Fitting a nanobody to a periplasmic amino acid binding protein

A surface that mixes exposed aromatic rings, small polar side chains and charged groups poses a problem of compensation. A binder that covers it strips away water, and must repay the loss with close packing, hydrogen bonds or opposite charges. The target here, the periplasmic component of an ABC-type amino acid transport/signal transduction system from Pseudomonadota, offers such a surface.

The target sequence is: MNAKSLVTAALLIAGSSLAAQAADTINVATNIANVPFEFQDGSGTLMGFEVDIMRLVGEKLGKPVEFQEMPFQSLFAAVQSTRSDVAIGSITITPTRMEQVAFTQPMFDADQCLTVGAKSGIEGVEGMEGKTLAVITGTTGEIWASESEGKLKFASISRYDGNQDPMMDIATGRIDGFVHDCPIDAYYIKDKPQFKIVATIPTNEQFGLMLPKNSPILEGVNKAITELKESGEMAKLHEKWFGMAPAEDSSTVKVLPMPGL

The starting nanobody is: QVQLQESGGGLVQPGGSLRLSCTASESILSFYLLGWYRQISGKERELVARINDIYPSIDYSDSVKGRFTITRDNTKNTVYLQMNSLKRGDTAVYYCNAVEYPRGNGKNIWGQGTQVTVSS

The two are predicted to dock like this:
Amino acid sequence: MNAKSLVTAALLIAGSSLAAQAADTINVATNIANVPFEFQDGSGTLMGFEVDIMRLVGEKLGKPVEFQEMPFQSLFAAVQSTRSDVAIGSITITPTRMEQVAFTQPMFDADQCLTVGAKSGIEGVEGMEGKTLAVITGTTGEIWASESEGKLKFASISRYDGNQDPMMDIATGRIDGFVHDCPIDAYYIKDKPQFKIVATIPTNEQFGLMLPKNSPILEGVNKAITELKESGEMAKLHEKWFGMAPAEDSSTVKVLPMPGL
Amino acid sequence: QVQLQESGGGLVQPGGSLRLSCTASESILSFYLLGWYRQISGKERELVARINDIYPSIDYSDSVKGRFTITRDNTKNTVYLQMNSLKRGDTAVYYCNAVEYPRGNGKNIWGQGTQVTVSS
Repeated sequence: MNAKSLVTAALLIAGSSLAAQAADTINVATNIANVPFEFQDGSGTLMGFEVDIMRLVGEKLGKPVEFQEMPFQSLFAAVQSTRSDVAIGSITITPTRMEQVAFTQPMFDADQCLTVGAKSGIEGVEGMEGKTLAVITGTTGEIWASESEGKLKFASISRYDGNQDPMMDIATGRIDGFVHDCPIDAYYIKDKPQFKIVATIPTNEQFGLMLPKNSPILEGVNKAITELKESGEMAKLHEKWFGMAPAEDSSTVKVLPMPGL
Repeated sequence: QVQLQESGGGLVQPGGSLRLSCTASESILSFYLLGWYRQISGKERELVARINDIYPSIDYSDSVKGRFTITRDNTKNTVYLQMNSLKRGDTAVYYCNAVEYPRGNGKNIWGQGTQVTVSS
């Protein structure tokens, strides 16, 4: 081979290698204001439970991961158009969404939690009889509280909006308990011993990674989730971000079928 | 920021029909509650119809059951309210509402409203 032929072959090999690397990148659409799942720290560094999951998924697939930050509402269009390969954002798996997009197996249970003052003596939801319960208007917690009021006999339901802090009113004794998203409240209270989660209220809501309907990487990404569960890495990520090990029967631990199969 | 735009309001005679549309500036797959409320002059805003995507159900107020139907078209990011057998008491400003989940704060998004007037 003369020197000109070797240079031509090297350029073709180099071009093929660069194209292969670029084609292999997993582009991840992500929310940026969803603590502790995906968020920015004070320096603008993206972090969180699902960010860590996607980095480990990339490692298991031997593919670089790049994040594109956007509002929650934009995640769906990004995946549907295939501009993004995967979306993260604590995305609930629903039948309506599965008509338009695909999900991995569930990897998180999106339950509601009852939080009370640690010294209140309240145990479980039954301990709220004759007590004041806080909820945020427009949430699953509000719906549950309204449906449960007749059975559990709360003294009242205090409905907050996003400009109020029910946790502060627990701390001062103005309300007795707060029903809200477990992962958000577990993260909020993990270093605050004046609060205590005393009940988990199942909602059957589960989070999964969201992909295009016919994604060529869906099965590979789902297999990576299975491997993270079986190795205990998923449980370690849960403890890192939420301050406690996941329940043994939770979606974070159990290998589950992909939804719609 | 997501915007909701209502259309299809107007003047109609009793017993007539209207179809309201609410088009979102982003995908409606991001919402878990989609609905229509109304404000009758001199009264507080009240629920008319609501789709719950978490526990799949459709809720109607008693005053509209059997006459109104809420539907959605996810490809057009649009929610519809088919209003049949309209009565003078249905005269109101009708508002589209969407609630985003699972952001934890239950953010409500409201349209600007569209007037429906039932009059002979």

Nothing here has been measured, and all structures and effects on binding are computed predictions. Each round mutates the parent, the best design so far. Mutated residues always belong to the binder, and the partners they touch to the target. Numbering runs sequentially along each chain, without an antibody numbering scheme.

Round 1 changes isoleucine 54 to methionine in CDR2, and arginine 103 and asparagine 108 to phenylalanine in CDR3. Ile54 packs against target Glu205, while Arg103 grazes Ala33 and Ile184, and Asn108 grazes Thr137. The variant is predicted to perform worse than the parent. It has no reliable placement on the target, so its contacts cannot explain the loss.

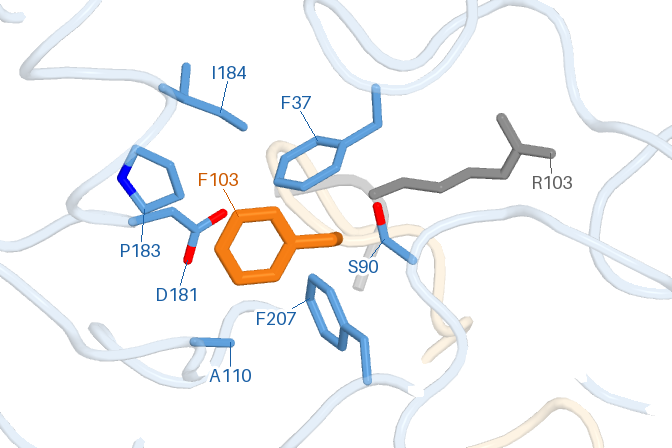
Arginine 103 to phenylalanine near target Phe37, Asp181 and Ile184, with the old side chain gray, the new one orange and target residues blue. Here and below, any dashes link polar atoms that lie close in one sampled model; some don't hold up in repeat predictions, and the text doesn't count them.

Round 2 changes serine 27 to arginine in CDR1 and valine 99 to threonine in CDR3. Ser27 brushes target Gln73, Phe76 and Gln80, and Val99 rests on Gly138. Predicted binding is weaker, and the binder's position is uncertain. Threonine resembles valine in shape, but its hydroxyl may be costly to bury.

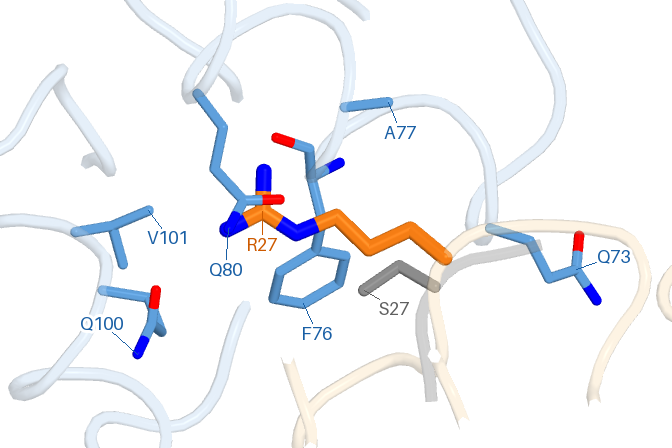
Serine 27 to arginine, overlaid on the parent's pose, near target Gln73, Phe76 and Gln80.

Round 3 changes glutamate 26 to tyrosine, serine 27 to glycine and glutamate 100 to glycine. Glu26 packs on target Gln73, beside the lightly engaged Ser27, and Glu100 lies against Phe72 and hydrogen bonds to Gln73. If these mutations are introduced, binding is expected to weaken. No dependable pose emerges. The glycines may loosen the loops, and Gly100 has no side chain to cover Phe72.

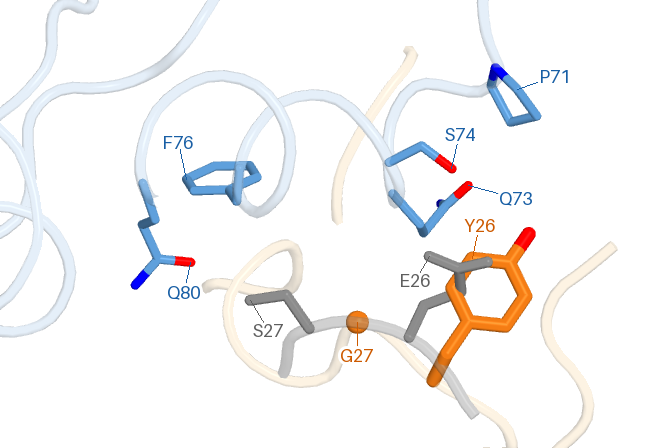
Glutamate 26 to tyrosine and serine 27 to glycine near target Gln73, Phe76 and Gln80.

Round 4 changes tyrosine 55 to arginine, tyrosine 101 to aspartate and glycine 106 to serine. Tyr55, in CDR2, packs on target Thr140 and Thr203. Tyr101 only skirts a patch that includes Phe72, Thr92 and Arg97, and Gly106 brushes Thr137. Were the binder to take on all three, the predicted result would be improved binding, so this variant becomes the parent. Arg55 forms a salt bridge with Glu147, whereas Asp101 and Ser106 find no steady partners. The pose also shifts, bringing binder Leu33 onto Ile143 and binder Asp53 onto Thr94. The charge pair is a plausible contributor, though it is not tested alone.

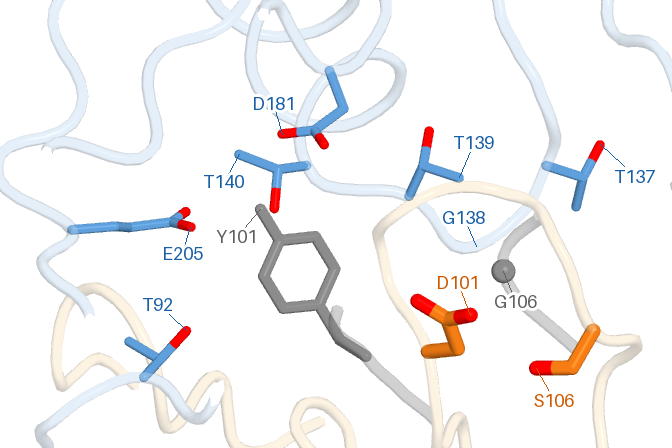
Tyrosine 101 to aspartate and glycine 106 to serine near target Thr92, Thr137, Asp181 and Glu205.

Round 5 changes arginine 103 to isoleucine and glycine 104 to serine. In the shifted pose, Arg103 forms salt bridges with target Asp181 and Glu205, packs on Ile184 and Phe207, and makes a backbone hydrogen bond to His180. Gly104 lightly touches Ile136, Thr139 and His180. According to the prediction, the pair makes the binder worse at holding the target. Ile103 settles among Phe37, Asp181, Pro183, Ile184 and Phe207, and Ser104 bonds through its backbone to Asn34. In this pose, the new contacts apparently fail to repay the lost polar ones.

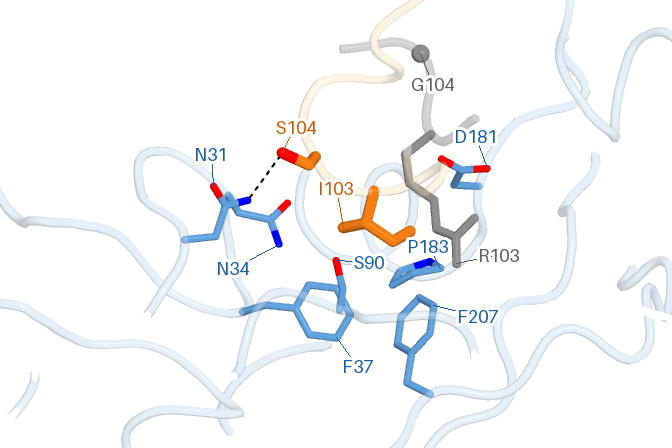
Arginine 103 to isoleucine and glycine 104 to serine near target Asn34, Phe37, Asp181 and Phe207.

Round 6 changes asparagine 52 and arginine 55 to aspartate. Asn52 just reaches target Ile143, and Arg55 pairs with Glu147. The variant is predicted to perform far worse than the parent, and cannot be placed with confidence. A likely cause is that added negative charge near Glu147 turns attraction into repulsion.

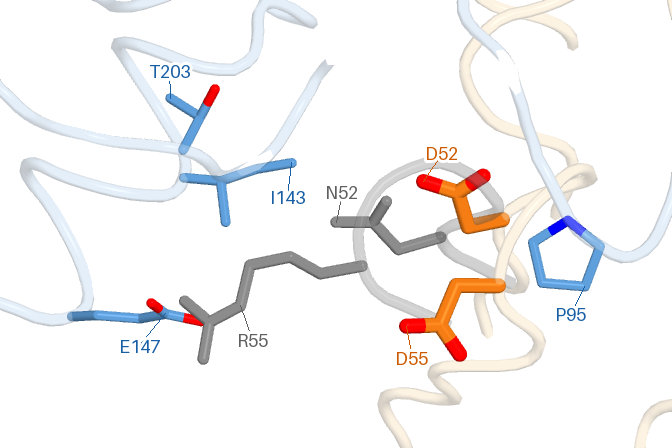
Arginine 55 and asparagine 52 to aspartate, overlaid on the parent's pose, near target Ile143 and Glu147.

Round 7 changes tyrosine 32 to lysine and leucine 33 to isoleucine, both in CDR1. Tyr32 now has no steady partner, while Leu33 packs on target Gly138 and Ile143. Modelled binding is stronger, and both mutations are kept. Lys32 lies against Glu205 and forms a salt bridge with it, and Ile33 packs on Thr139. In the binder's CDR3, Val99 also reaches Thr139, Ser106 hydrogen bonds to Asp181, and Asn108 bonds to the backbone of Gly162. Trading an idle ring for a complementary charge probably helps, though the gains are spread across both loops.

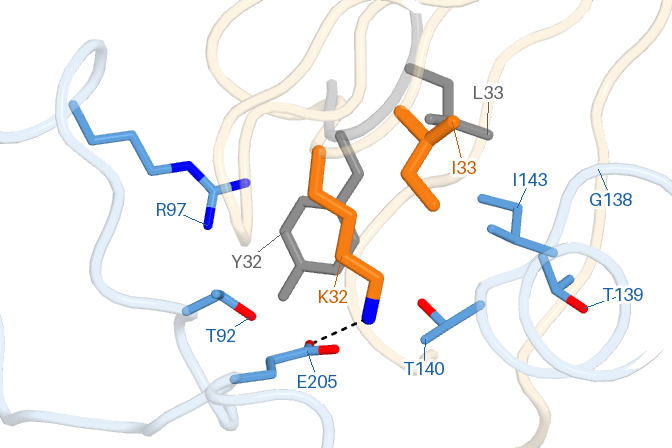
Tyrosine 32 to lysine and leucine 33 to isoleucine near target Thr139, Ile143 and Glu205.

Round 8 changes aspartate 53 to threonine and lysine 107 to leucine. Asp53, in CDR2, packs on and hydrogen bonds to target Thr94 and Thr96, whereas Lys107 only brushes Asn163. If this pair is introduced, binding is expected to weaken greatly. No reliable pose remains. A carboxylate accepts hydrogen bonds well from threonine hydroxyls, and the neutral, branched replacement may be unable to do the same job.

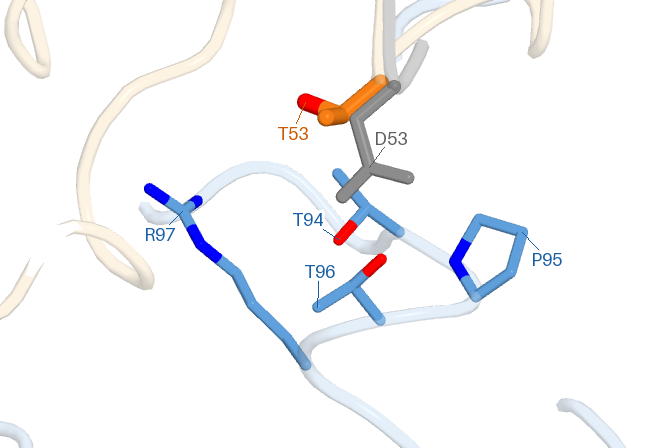
Aspartate 53 to threonine, overlaid on the parent's pose, near target Thr94 and Thr96.

Round 9 changes glutamate 100 to methionine and lysine 107 to glutamine. Glu100 by now only grazes target Phe72 and Gln73, and Lys107 remains at the fringe near Asn163. Were the binder to adopt both, the computed result would be better binding, and they pass into the parent. Met100 packs on Phe72, and Gln107 packs on Thr139 and hydrogen bonds to His180 and Asp181. Binder Asp53 gives up its bond to Thr94, and Ser106 its bond to Asp181. A flexible nonpolar chain probably suits the aromatic ring better than a carboxylate does, but the glutamine may share the credit.

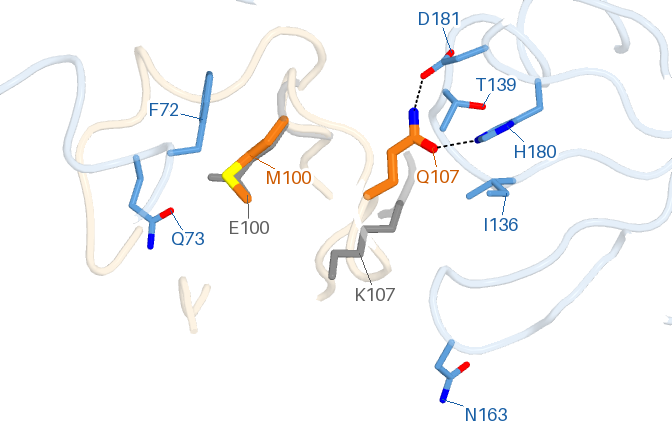
Lysine 107 to glutamine and glutamate 100 to methionine near target Phe72, Thr139, His180 and Asp181.

Round 10 changes isoleucine 33 to arginine and asparagine 108 to tyrosine. Ile33 rests on target Thr139, and Asn108 hydrogen bonds to the backbone at Thr137 and Gly162. According to the prediction, the binder becomes much worse at holding the target. Arg33 contacts Thr140 and Ile143 and pairs with Glu205, but Tyr108 merely grazes Ile136. Binder Glu44 gains a salt bridge to Arg159, while binder Arg50 and Arg55 lose theirs to Glu142 and Glu147, and Val99 leaves Gly138. The larger side chains seem to disturb more than they add.

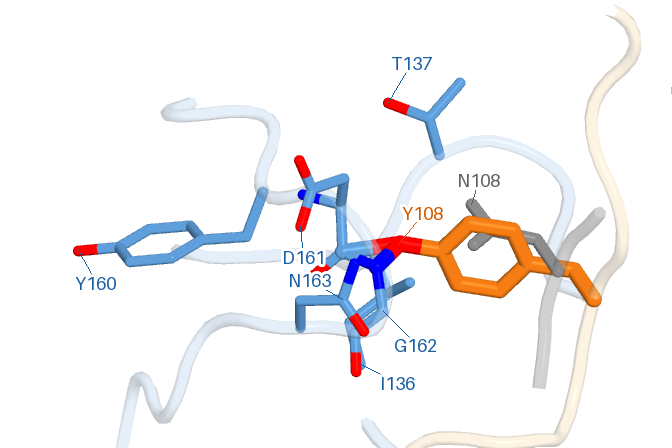
Asparagine 108 to tyrosine near target Ile136, Thr137 and Gly162.

Round 11 changes proline 102 to glycine and arginine 103 to aspartate. Pro102 brushes target Asn34 and Gly89. Arg103 no longer has its earlier salt bridges and only grazes Ala33, Asn34, Asp181 and Ile184. This variant is predicted to outperform the parent, and replaces it. Gly102 touches the target only lightly, but Asp103 hydrogen bonds to Asn31. Binder Gly104 gains a backbone bond to Asn34 and Ser106 regains Asp181, while Gln107 loses its contacts. Removing the rigid proline may let the loop settle differently. The contrast with round 5 suggests that the value of Arg103 depends on the pose around it.

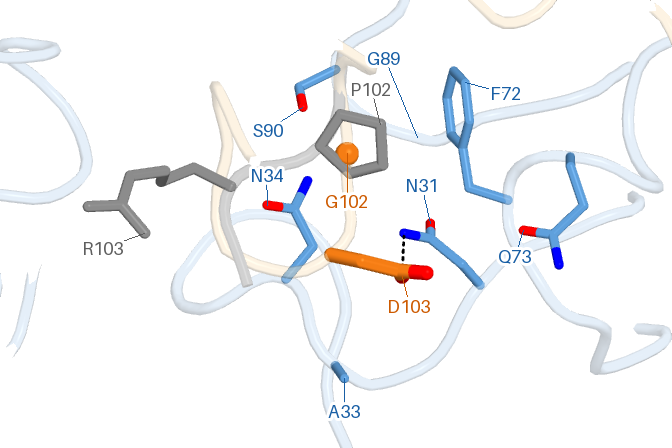
Arginine 103 to aspartate and proline 102 to glycine near target Asn31, Ala33 and Asn34, with the old binder overlaid on the new pose.

Round 12 changes leucine 29 to isoleucine and lysine 32 to tyrosine. Leu29 packs on target Phe76, Thr96 and Gln100 and bonds through its backbone to Arg97, while Lys32 pairs with Glu205. Predicted binding after these mutations is weaker. Ile29 keeps its contacts except that with Thr96, and binder Pro56 leaves Pro95. Tyr32 packs on Thr92 and hydrogen bonds to Glu205, probably a poor exchange for a salt bridge.

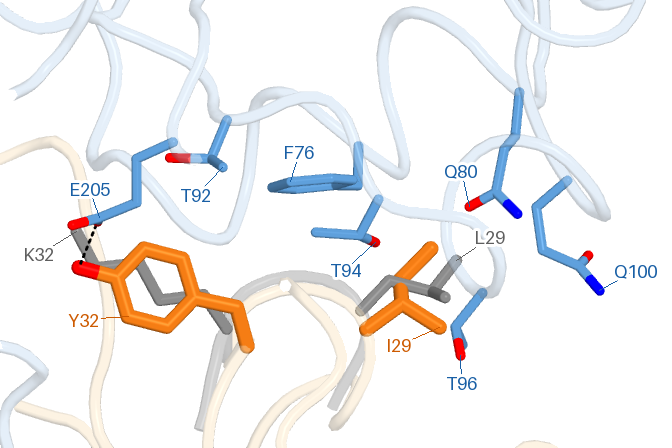
Leucine 29 to isoleucine and lysine 32 to tyrosine near target Phe76, Thr96 and Glu205.

Round 13 changes aspartate 53 to tyrosine and valine 99 to proline. Asp53 sits against target Thr94 and Thr96, hydrogen bonding to the latter, and Val99 covers Gly138 and Thr139. If both are introduced, binding is expected to fall sharply. The modelled placement is unreliable. The ring may be too large for the threonine patch, or proline may distort the base of CDR3.

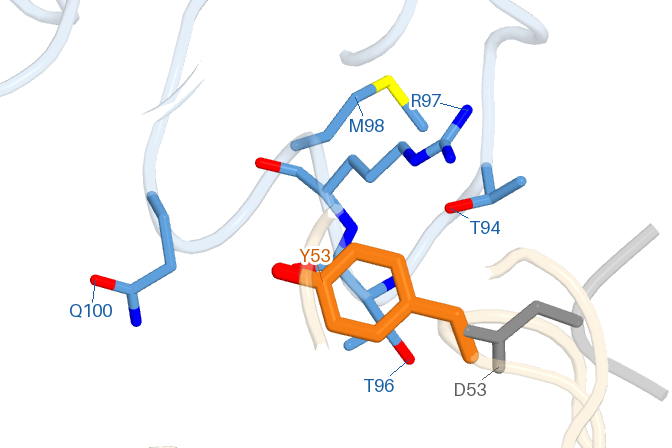
Aspartate 53 to tyrosine, overlaid on the parent's pose, near target Thr94, Thr96 and Arg97.

Round 14 changes asparagine 97 to serine, and glycines 102 and 104 to tyrosine. Asn97 grazes target Gly138, Gly102 lies loosely near Asn34 and Phe72, and Gly104 makes backbone hydrogen bonds with Ala33 and Asn34. Were the binder to take these on, the predicted result would be a loss of binding. Tyr102 packs on Asn34 and Phe72, and binder Asn108 bonds to the backbone of Gly162, but Ser97 and Tyr104 have no steady partners. A bulky residue at 104 probably prevents the backbone's close approach.

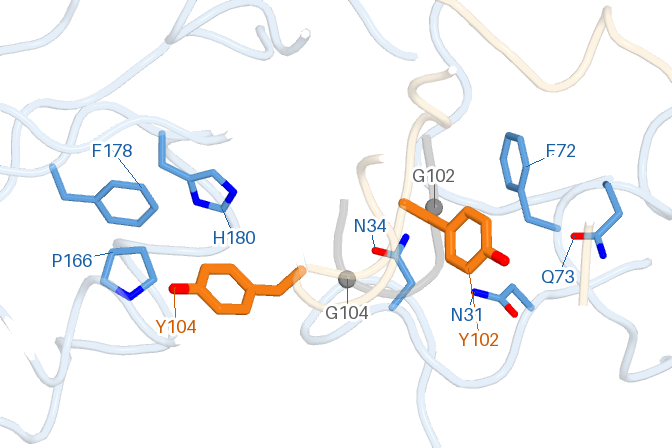
Glycines 102 and 104 to tyrosine near target Asn31, Asn34, Phe72 and His180.

Round 15 changes aspartate 53 to glutamine and asparagine 105 to aspartate. Asp53 holds target Thr94 and Thr96, and Asn105 packs against Asp181. According to the prediction, the binder holds the target far less well. Gln53 only skims the threonines, and Asp105 loses steady contact. Binder Arg72 gains a hydrogen bond to Thr96, but Gly104 and Ser106 lose theirs to Asn34 and Asp181. Glutamine may be too long for its site, and Asp181 may repel the new carboxylate.

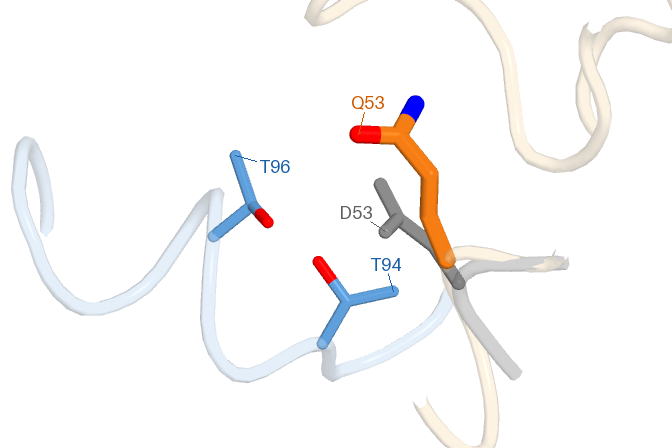
Aspartate 53 to glutamine near target Thr94 and Thr96.

Round 16 changes lysine 32 to tyrosine and arginine 55 to histidine. The old residues form salt bridges with target Glu205 and Glu147, respectively. The variant is predicted to perform worse than the parent. Tyr32 again packs on Thr92 and hydrogen bonds to Glu205, while His55 packs on and bonds to Asn204. Binder Ile33 gains Thr140, and Asn108 reaches the backbone of Gly162. These neutral contacts apparently cannot make up for the charge pairs.

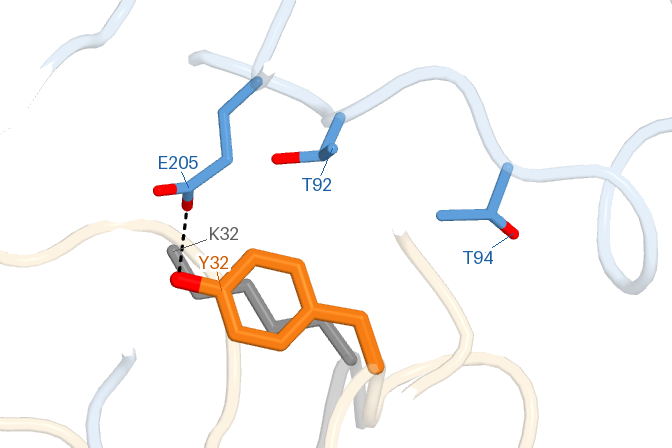
Lysine 32 to tyrosine near target Thr92, Thr94 and Glu205.

Round 17 changes serine 30 to threonine, arginine 50 to glutamate and aspartate 53 to valine. Ser30 nestles against target Phe72, Gln73 and Phe76, with a backbone bond to Arg97. Arg50 packs on Ile143, and Asp53 bonds to Thr96. Computed binding is much weaker, with no trustworthy pose. Valine's side chain cannot hydrogen bond, and Glu50 brings negative charge toward an acidic helix, so either could be responsible.

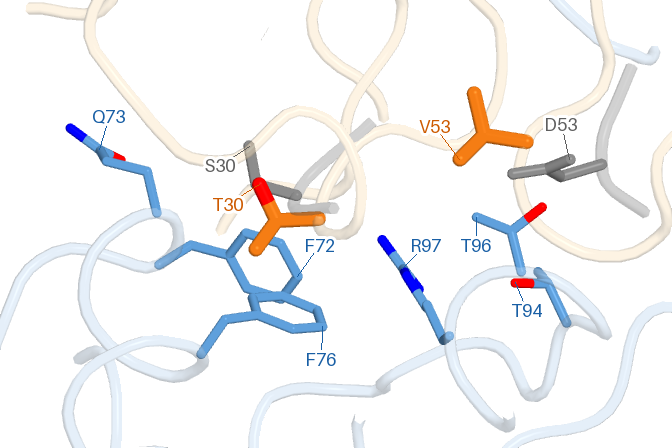
Serine 30 to threonine and aspartate 53 to valine, overlaid on the parent's pose, near target Phe72, Phe76 and Thr96.

The best design is therefore that of round 11, which also carries the mutations of rounds 4, 7 and 9. It is predicted to bind far better than the starting nanobody, and its interface is modelled with confidence.

Its sequence is: QVQLQESGGGLVQPGGSLRLSCTASESILSFKILGWYRQISGKERELVARINDIRPSIDYSDSVKGRFTITRDNTKNTVYLQMNSLKRGDTAVYYCNAVMDGDGNSQNIWGQGTQVTVSS

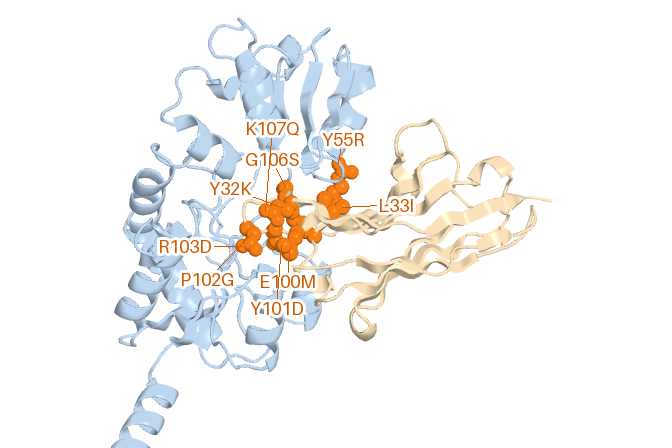
The final complex, with the target pale blue, the binder pale orange and side chains that differ from the start as orange spheres.

The predictions favor a binder that answers each part of this surface in kind, although no mutation is tested alone. The target's Glu205 and Glu147 are best met by long, positively charged side chains, here Lys32 and Arg55. Its Phe72 and Phe76 suit nonpolar Met100 and Leu29, with small Ser30 against both rings. The stretch from Ile136 to Thr139 takes compact Ile33 and Val99, along with a backbone hydrogen bond from Asn108. Target Thr94 and Thr96 suit the short carboxylate of Asp53, and every variant that replaces it is predicted to be far worse. Binder Asp101, idle when first introduced, ends up hydrogen bonded to Thr92 and paired with Arg97. The tip of CDR3 does best with small or polar residues, with Asp103 at target Asn31, Gly104 at Ala33 and Asn34, and Asn105 and Ser106 at Asp181.

The same predictions argue against negative charge facing Glu147 or Asp181, aromatic bulk at binder positions 104 and 108, and trading the salt bridges at positions 32 and 55 for neutral contacts.